# Redesigning a nanobody against a CopG domain protein

An aspartate on one of the target's helices takes hydrogen bonds directly from the backbone of a nanobody loop, in a site rich in charged and aromatic side chains. The target is a bacterial ribbon-helix-helix CopG domain-containing protein, and its sequence here may cover just one domain. All complexes are modelled, and every binding outcome is a prediction drawn from them rather than a measurement.

Target sequence: MEAVGLLRKIAQELQLTEEDLIRQGLRAFLEQRIRELRAEWIEITGRYGVAGVEEMEARYREGTLKEADTWRDLQRLDRLEYQIEQLQRLLETLS

Starting nanobody (VHH, 119 residues): EVQLVESGGGVVQPGGSLRLSCAASGFTFSSSSMSWVRQAPGKGPEWVSSILGNTGYTLYADSVKGRFTISRDNSKNTLYLQMNSLRPEDTALYYCAKEKDGSFEIEYSSQGTLVTVSS

Structure prediction before any mutation:
Amino acid sequence: MEAVGLLRKIAQELQLTEEDLIRQGLRAFLEQRIRELRAEWIEITGRYGVAGVEEMEARYREGTLKEADTWRDLQRLDRLEYQIEQLQRLLETLS
Amino acid sequence: EVQLVESGGGVVQPGGSLRLSCAASGFTFSSSSMSWVRQAPGKGPEWVSSILGNTGYTLYADSVKGRFTISRDNSKNTLYLQMNSLRPEDTALYYCAKEKDGSFEIEYSSQGTLVTVSS
């Protein structure tokens, strides 16, 4: 079944307009993606006992973390914060 | 297609300076973390420096801290490594690398630029 036909069928079954189904579906998708990224964020921040990228950066300036051992986790954490922010902005456009 | 092309390598005496460039294309440069990695003859790859895509924070290996400066120009999609006070142990093939979208992996250029520090 083509994606458009499936959308129409599901909308009819749920008694929603196609527009409402699209909005609710996109919201659910974005929210789920944010939850997944936050789970990774929590794992990394928990590993180092930090509140986020900026606190982890402060640990390097203080000398309490070694850059050579941890730079990959910092890069990932930086990317996660960026991605979460971008997805939150997209979610706001659906309100 | 992601492309990373290094330049600026050469032969220099100890104490000298070089500036490496990495021209990037095929991805959103301004939001990507970028790194320099080097490989000396007969050794495995060694991480040198990184600049974060979001915060812009810079990181350095202990062996280069205070001598090397990583920077980027997002308007030119170019990453730089300013290398000062060069030592013979800095002799290596230098690669730029980007973080891979959606994973912890890093993508390397296959080319690199050779830095030789000798009398």

Numbering runs sequentially along each chain and follows no antibody scheme. The aspartate is target Asp78, met by binder Gly53, Asn54 and Thr55. Every replacement is made in the binder, and each trial is built on and compared with the parent, the best design so far.

## Trial 1: G53T+E99R+F104I

In the parent, the Gly53 backbone bonds to target Asp78, Glu99 forms a salt bridge with target Arg79, and Phe104 rests against target Ile44 and Arg76. Predicted affinity falls sharply, and the starting design remains the parent. The variant has no reliable placement on the target. An arginine facing target Arg79 plausibly turns attraction into repulsion, but the effects of the three replacements cannot be separated.

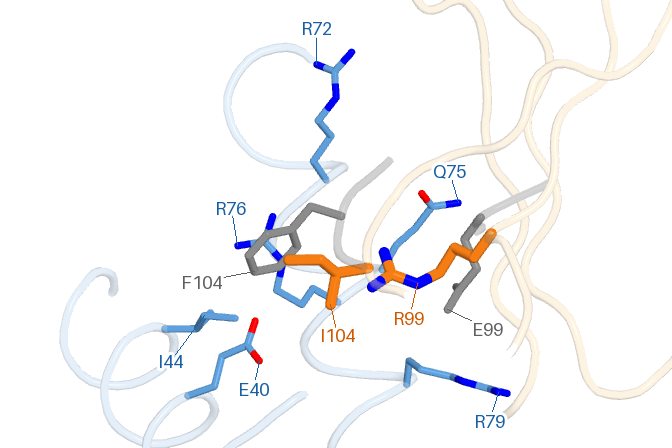
E99R and F104I near target Ile44, Arg76 and Arg79, with old side chains in gray, new ones in orange and target residues in blue. Only one of the repeated predictions is pictured each time, with dashes for its possible hydrogen bonds; the text follows the consensus of the predictions, so the two can differ.

## Trial 2: T55E

Binder Thr55 touches and hydrogen-bonds to target Glu57, while its backbone bonds to target Asp78. Glutamate here is computed to be unfavorable and is dropped. Its negative charge sits close to both target acids, and binder Gly53 loses its backbone bond to Asp78. Repulsion probably disturbs the seating of the loop.

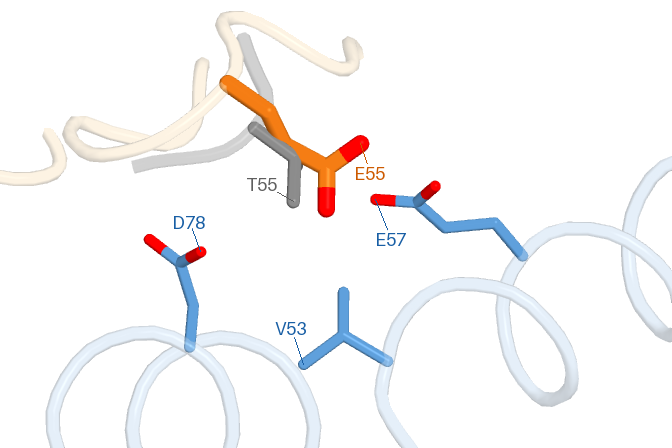
T55E beside target Val53, Glu57 and Asp78.

## Trial 3: L52R+N54K+T55V

Binder Leu52 lies against target Leu74, Gln75 and Asp78. Binder Asn54 contacts target Asp78 and Tyr82, and Thr55 links target Glu57 and Asp78. The combination gives a large predicted loss, so the parent stands. No dependable complex emerges. Although positive charge might seem suited to this acidic patch, a likely cost is putting arginine where leucine covers nonpolar surface; the other replacements may also contribute.

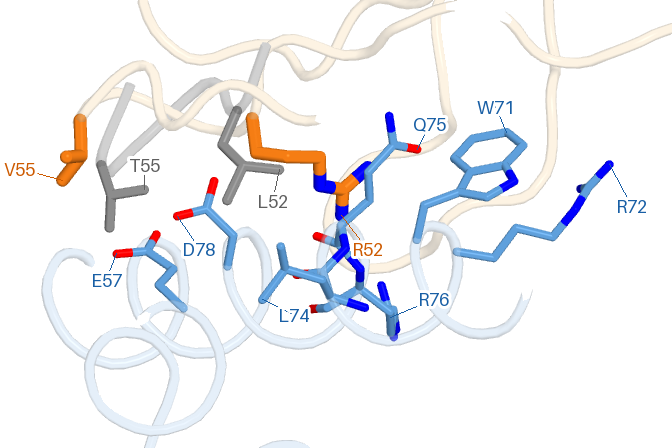
L52R and T55V, with the variant laid onto the parent's pose, near target Glu57, Leu74, Gln75 and Asp78.

## Trial 4: Y57H

Binder Tyr57 hydrogen-bonds to the backbone of target Glu57 and lies along target Glu57, Tyr60 and Arg61. With histidine, predicted affinity is essentially unchanged, and tyrosine stays. His57 bonds to target Glu54 and touches both Glu54 and Glu57, while binder Thr55 shifts from target Glu57 toward Val53 and Asp78. The smaller polar ring appears to trade one set of contacts for another of similar value.

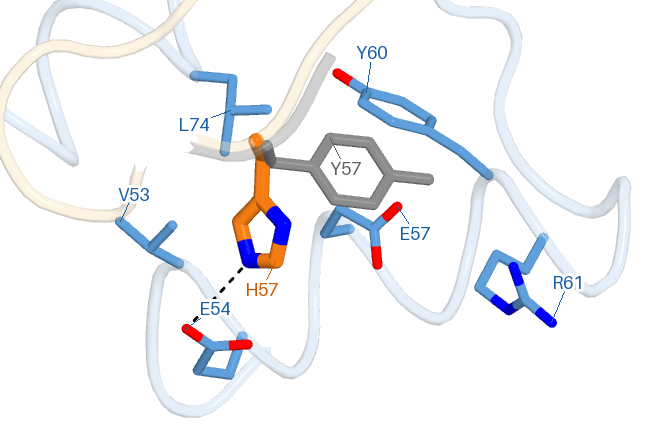
Y57H among target Glu54, Glu57, Tyr60 and Arg61.

## Trial 5: S33Q

The small binder Ser33 sits against target Gln75. The glutamine variant is predicted to bind much more weakly and is set aside. Its position on the target is uncertain, but one reasonable inference is that the space beside Gln75 cannot take a long side chain.

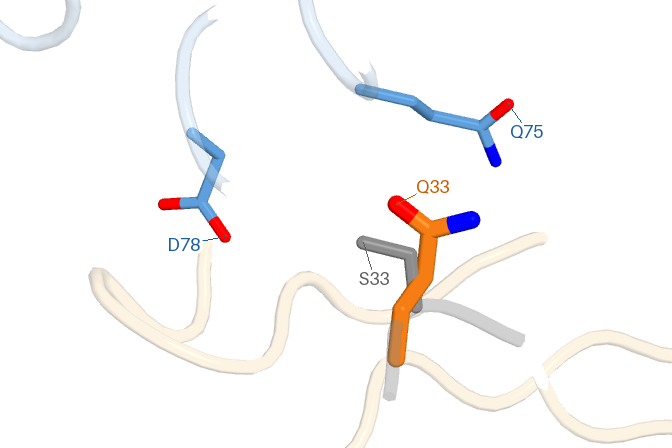
S33Q next to target Gln75 and Asp78.

## Trial 6: L59N

Binder Leu59 nestles among target Tyr60, Glu67, Trp71 and Leu74. Asparagine is computed to be strongly unfavorable, so leucine is retained. The model offers no trustworthy new contacts. The two side chains are similar in size, which points to polarity: an amide gives up bonds to water and probably gains little in this largely hydrophobic patch.

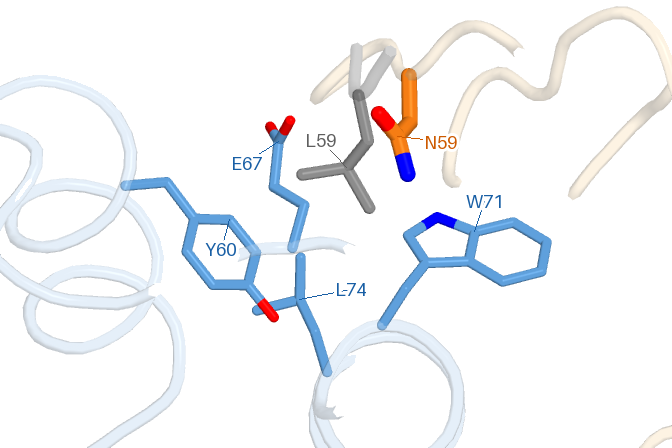
L59N surrounded by target Tyr60, Glu67, Trp71 and Leu74.

## Trial 7: S33Y

Binder Ser33, the neighbor of target Gln75, now becomes tyrosine. Predicted affinity falls steeply, and serine stays. The binder finds no well-defined position. Since a flexible amide and an aromatic ring fare alike here, crowding is the simplest explanation.

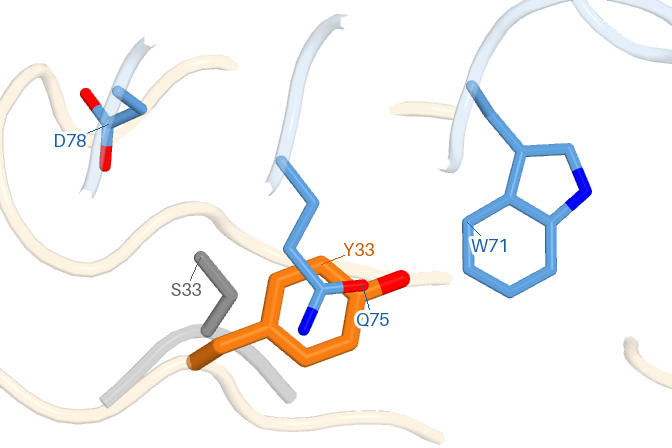
S33Y with target Trp71, Gln75 and Asp78.

## Trial 8: Y57W

Tryptophan replaces binder Tyr57, which spans target Glu57, Tyr60 and Arg61. The result is a predicted loss, leaving the parent in place. Trp57 still touches target Glu57 and Arg61 but lacks the Tyr60 contact and the bond to the Glu57 backbone. Unlike histidine, the bulkier ring seems unable to find a compensating hydrogen bond.

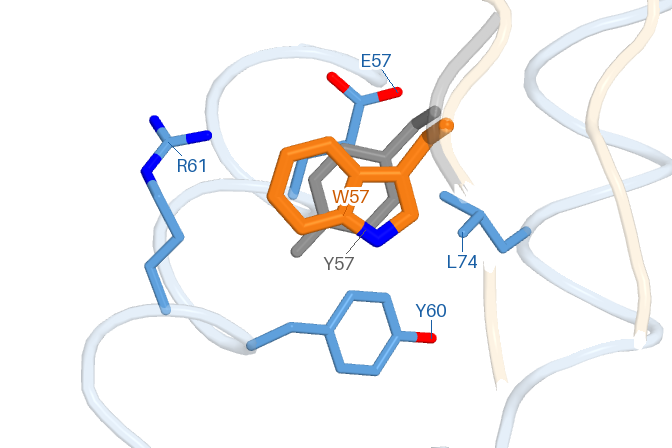
Y57W alongside target Glu57, Tyr60 and Arg61.

## Trial 9: N54D

Binder Asn54 leans on target Asp78 and Tyr82, with its backbone bonded to Asp78. Aspartate brings a large predicted loss and is not kept. No reliable arrangement is available to inspect. Because the replacement adds charge with almost no change in shape, repulsion from target Asp78 and nearby Glu81 is the likely cause.

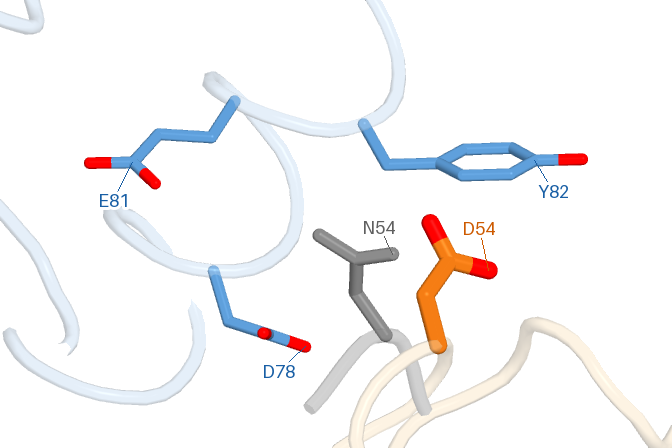
N54D, with the variant laid onto the parent's pose, beside target Asp78, Glu81 and Tyr82.

## Trial 10: Y57P

Proline takes the place of binder Tyr57 and its ring against target Glu57, Tyr60 and Arg61. This variant is predicted to bind far more weakly, and the parent is unchanged. The modelled complex is too uncertain to assign contacts. Proline removes the aromatic surface and constrains the backbone, and either could matter.

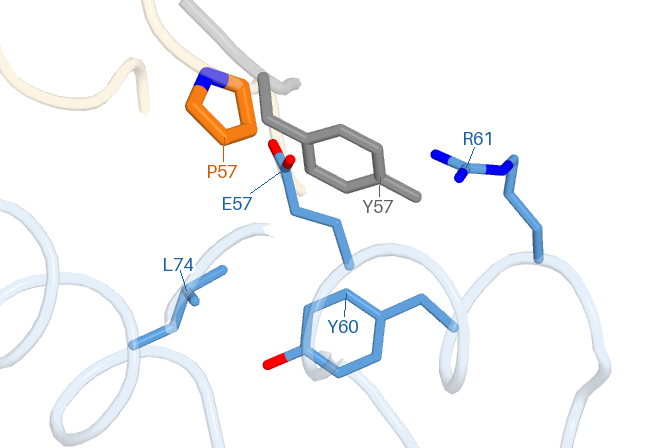
Y57P near target Glu57, Tyr60 and Arg61.

## Trial 11: S33T+L52S+E99Q

Binder Ser33 and Leu52 both meet target Gln75, Leu52 also covers target Leu74 and Asp78, and Glu99 pairs with target Arg79. Together the replacements are computed to be highly unfavorable, and none is carried forward. The variant has no convincing fit. Added bulk at position 33, lost hydrophobic surface at 52 and lost charge at 99 are all possible causes.

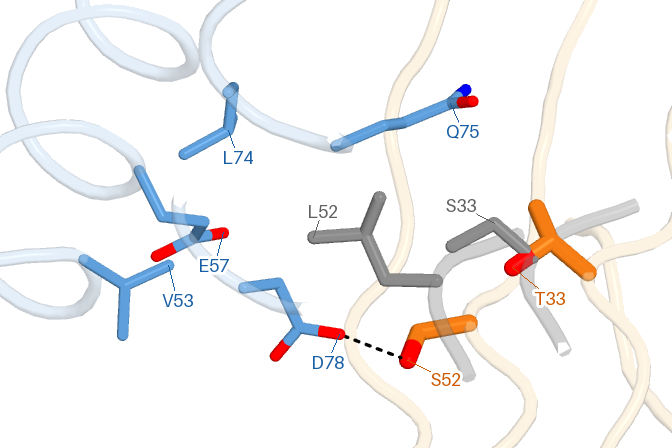
L52S and S33T facing target Leu74, Gln75 and Asp78.

## Trial 12: N54G+L59M+E99D

In the parent, Asn54 touches target Asp78 and Tyr82, Leu59 fills the patch around target Trp71, and Glu99 reaches target Arg79. Predicted affinity falls, so all three originals stay. The new contacts cannot be read with confidence. Glycine may loosen the loop, methionine may fit less neatly, or aspartate may be too short for the salt bridge.

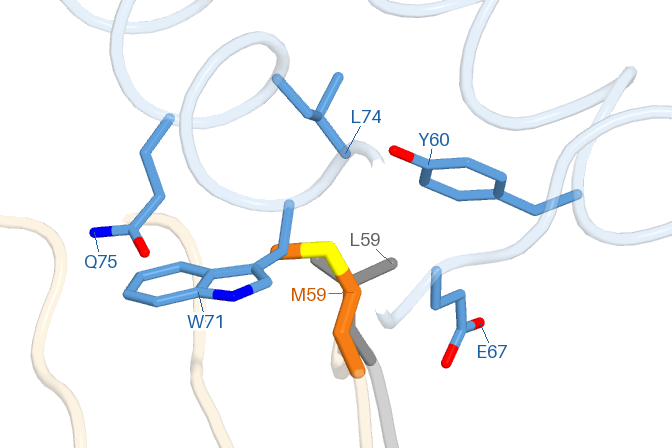
L59M among target Tyr60, Glu67, Trp71 and Leu74.

## Trial 13: N54Y

Binder Asn54, lying against target Asp78 and Tyr82, becomes tyrosine. Predicted affinity rises, and this variant becomes the parent.

Tyr54 keeps the backbone bond to target Asp78, extends across target Glu81, Tyr82 and Glu85, and hydrogen-bonds to Glu85. Nearby, binder Thr55 leaves target Glu57 and gains a side-chain bond to Asp78. Binder Thr55 and Tyr57 both pick up target Val53, though Tyr57 loses target Tyr60. Tyrosine probably suits the site because its ring covers more of the helix while its hydroxyl donates to an acid without adding negative charge.

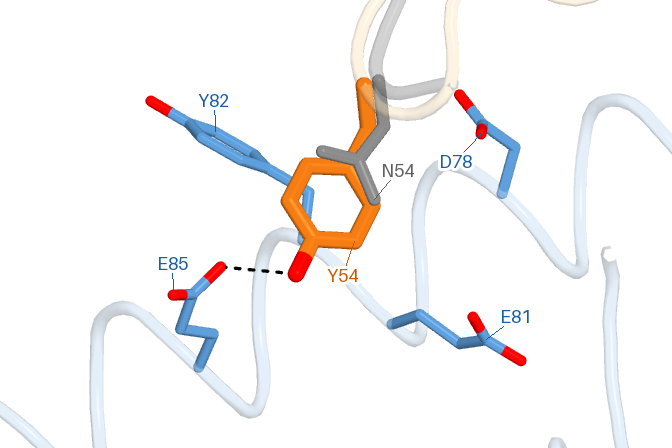
N54Y with target Asp78, Glu81, Tyr82 and Glu85.

## Trial 14: S31K+S32A+Y54N

Binder Ser31 touches target Tyr82, Ser32 has no lasting contact with the target, and Tyr54 reaches target Glu81, Tyr82 and Glu85. The variant is predicted to bind more weakly and is discarded. Lys31 still meets target Tyr82 and Ala32 finds no steady partner, while Asn54 gives up target Glu81 and Glu85. Binder Thr55 returns to target Glu57, and binder Ser50 gains a bond to target Gln75. Losing the tyrosine likely explains at least part of the fall, given the preceding trial.

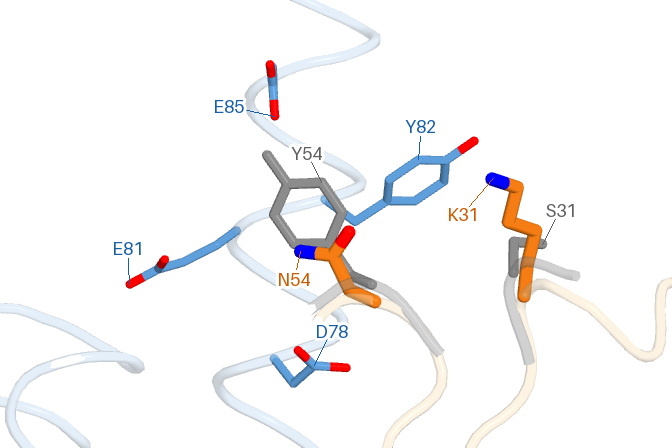
Y54N and S31K near target Asp78, Glu81, Tyr82 and Glu85.

## Trial 15: Y54V

Valine replaces binder Tyr54, whose side chain stretches past target Tyr82 to Glu85. A predicted loss follows, and tyrosine is retained. Val54 keeps the backbone bond but touches only target Asp78 and Tyr82, and binder Thr55 loses its hydrogen bonds to Asp78. A short hydrophobic group apparently cannot substitute for tyrosine's reach and polar tip.

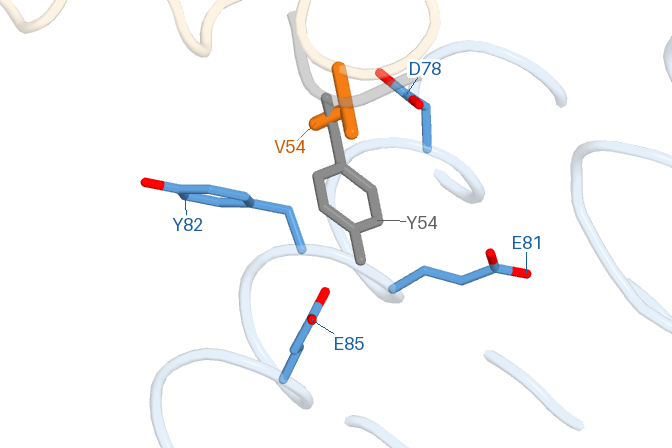
Y54V beside target Asp78, Glu81, Tyr82 and Glu85.

## Trial 16: F104Q

In the current parent, Phe104 rests on target Trp71, rather than on Ile44 and Arg76 as in the starting model. The glutamine variant is predicted to bind more tightly and is the new parent.

Gln104 hydrogen-bonds to target Asp73, makes a backbone bond to target Arg72 and lies against target Arg76. Binder Ser31 also gains a backbone bond to target Arg79. An amide can both donate and accept hydrogen bonds, so it probably matches this charged stretch better than a phenyl ring does.

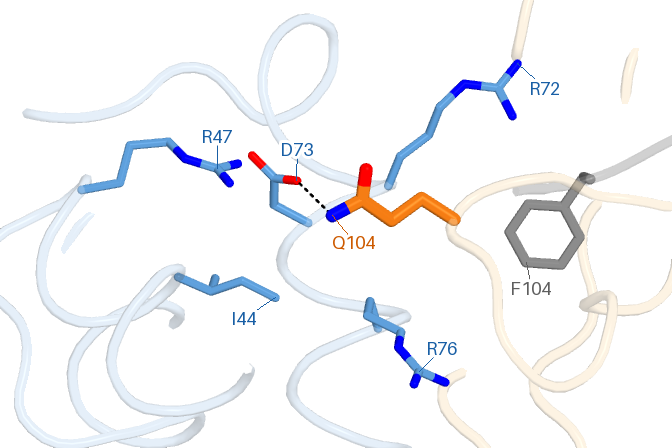
F104Q, with the old binder laid onto the new pose, near target Arg72, Asp73 and Arg76.

## Trial 17: S31T+S35H+D101E

Binder Ser31 contacts target Arg79 and Tyr82, Ser35 only grazes target Trp71 and Gln75, and Asp101 forms a salt bridge with target Arg79. The set is computed to be favorable, and all three replacements pass into the parent.

Thr31 preserves the serine's contacts, and His35 now presses against target Trp71 and Gln75. Glu101 gives up the salt bridge and merely brushes target Gln83. Binder Gln104 adds contacts with target Arg72, Asp73 and Gln75, while binder Ser33 and Glu99 lose theirs with Gln75. Histidine may fill a gap that serine leaves open, but no variant tests it alone, so the gain belongs to the set.

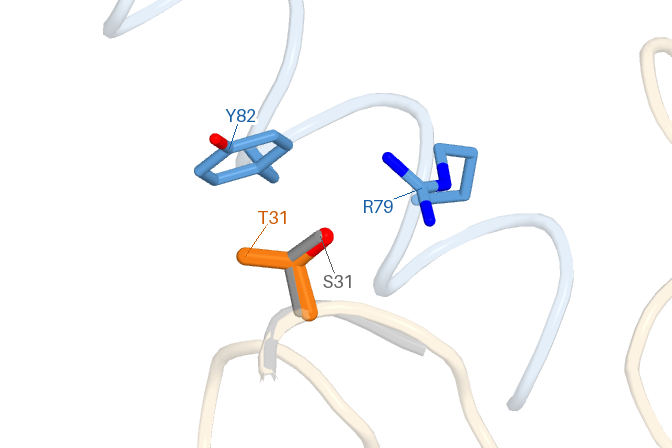
S31T next to target Arg79 and Tyr82.

## Trial 18: Y108E

Binder Tyr108 makes only glancing contact with target Arg72. Predicted affinity holds about level with glutamate, and the parent is kept. Glu108 has no consistent partner on the target, which suggests that the position is too peripheral for an acid to pair with Arg72.

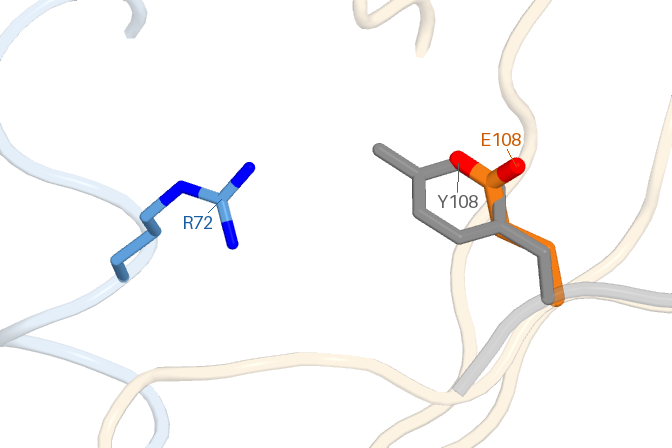
Y108E and target Arg72.

## Trial 19: Y57N

Binder Tyr57 now lies across target Val53, Glu54 and Glu57. With asparagine, predicted affinity falls, and tyrosine stays. Asn57 touches and hydrogen-bonds to target Glu57 alone, and binder Thr55 also loses target Val53. A hydrogen bond seemingly does not make up for the surface that a tyrosine or histidine ring covers.

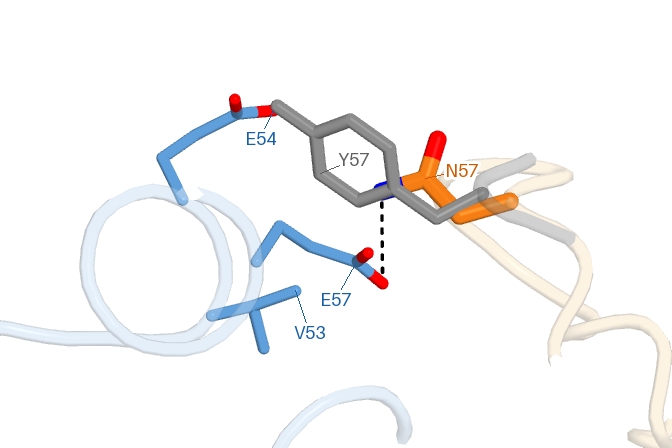
Y57N with target Val53, Glu54 and Glu57.

## The final design

The best design is the one from trial 17, carrying S31T+S35H+N54Y+D101E+F104Q. It is predicted to bind far more tightly than the starting nanobody, and its interface is modelled with confidence.

Final sequence: EVQLVESGGGVVQPGGSLRLSCAASGFTFSTSSMHWVRQAPGKGPEWVSSILGYTGYTLYADSVKGRFTISRDNSKNTLYLQMNSLRPEDTALYYCAKEKEGSQEIEYSSQGTLVTVSS

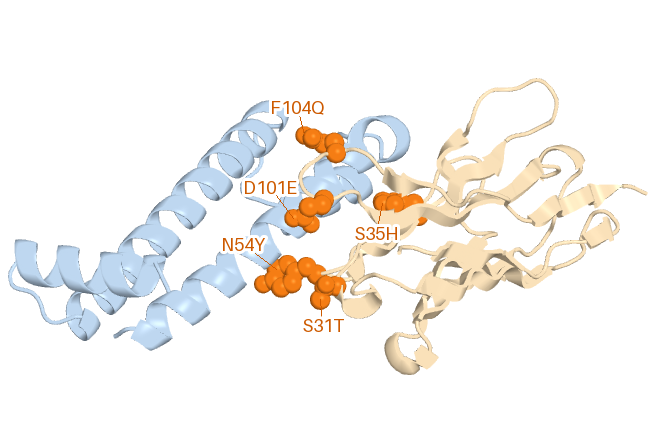
The whole final complex, with the target in pale blue, the binder in pale orange and side chains that differ from the start as orange spheres.

## What this target wants from a binder

The predictions favor a binder loop at positions 53 to 55 whose backbone bonds to target Asp78. Neutral hydrogen-bond donors suit its acidic surroundings, with Tyr54 reaching target Glu85 and Thr55 bonding to target Asp78. Binder position 57 prefers a moderately sized polar ring, either tyrosine or histidine.

Binder Trp47, Leu52, Leu59 and Ile106 give hydrophobic cover around target Trp71 and Leu74, although only Leu59 is tested alone. Binder His35 adjoins them as part of a favorable combination. The charged surface nearby takes polar partners: Gln104 for target Arg72, Asp73 and Arg76, and Glu99 for target Arg79. The final model also shows untested salt bridges from binder Asp62, Lys65 and Glu105 to target Lys66, Glu67 and Arg72, respectively.

In the binder, the predictions disfavor acids at 54 or 55, large side chains at 33, a polar amide at 59, and tryptophan, proline or asparagine at 57. Every combination that replaces Leu52, Gly53 or Glu99 also gives a predicted loss, so these are best preserved, even though their individual contributions remain unresolved.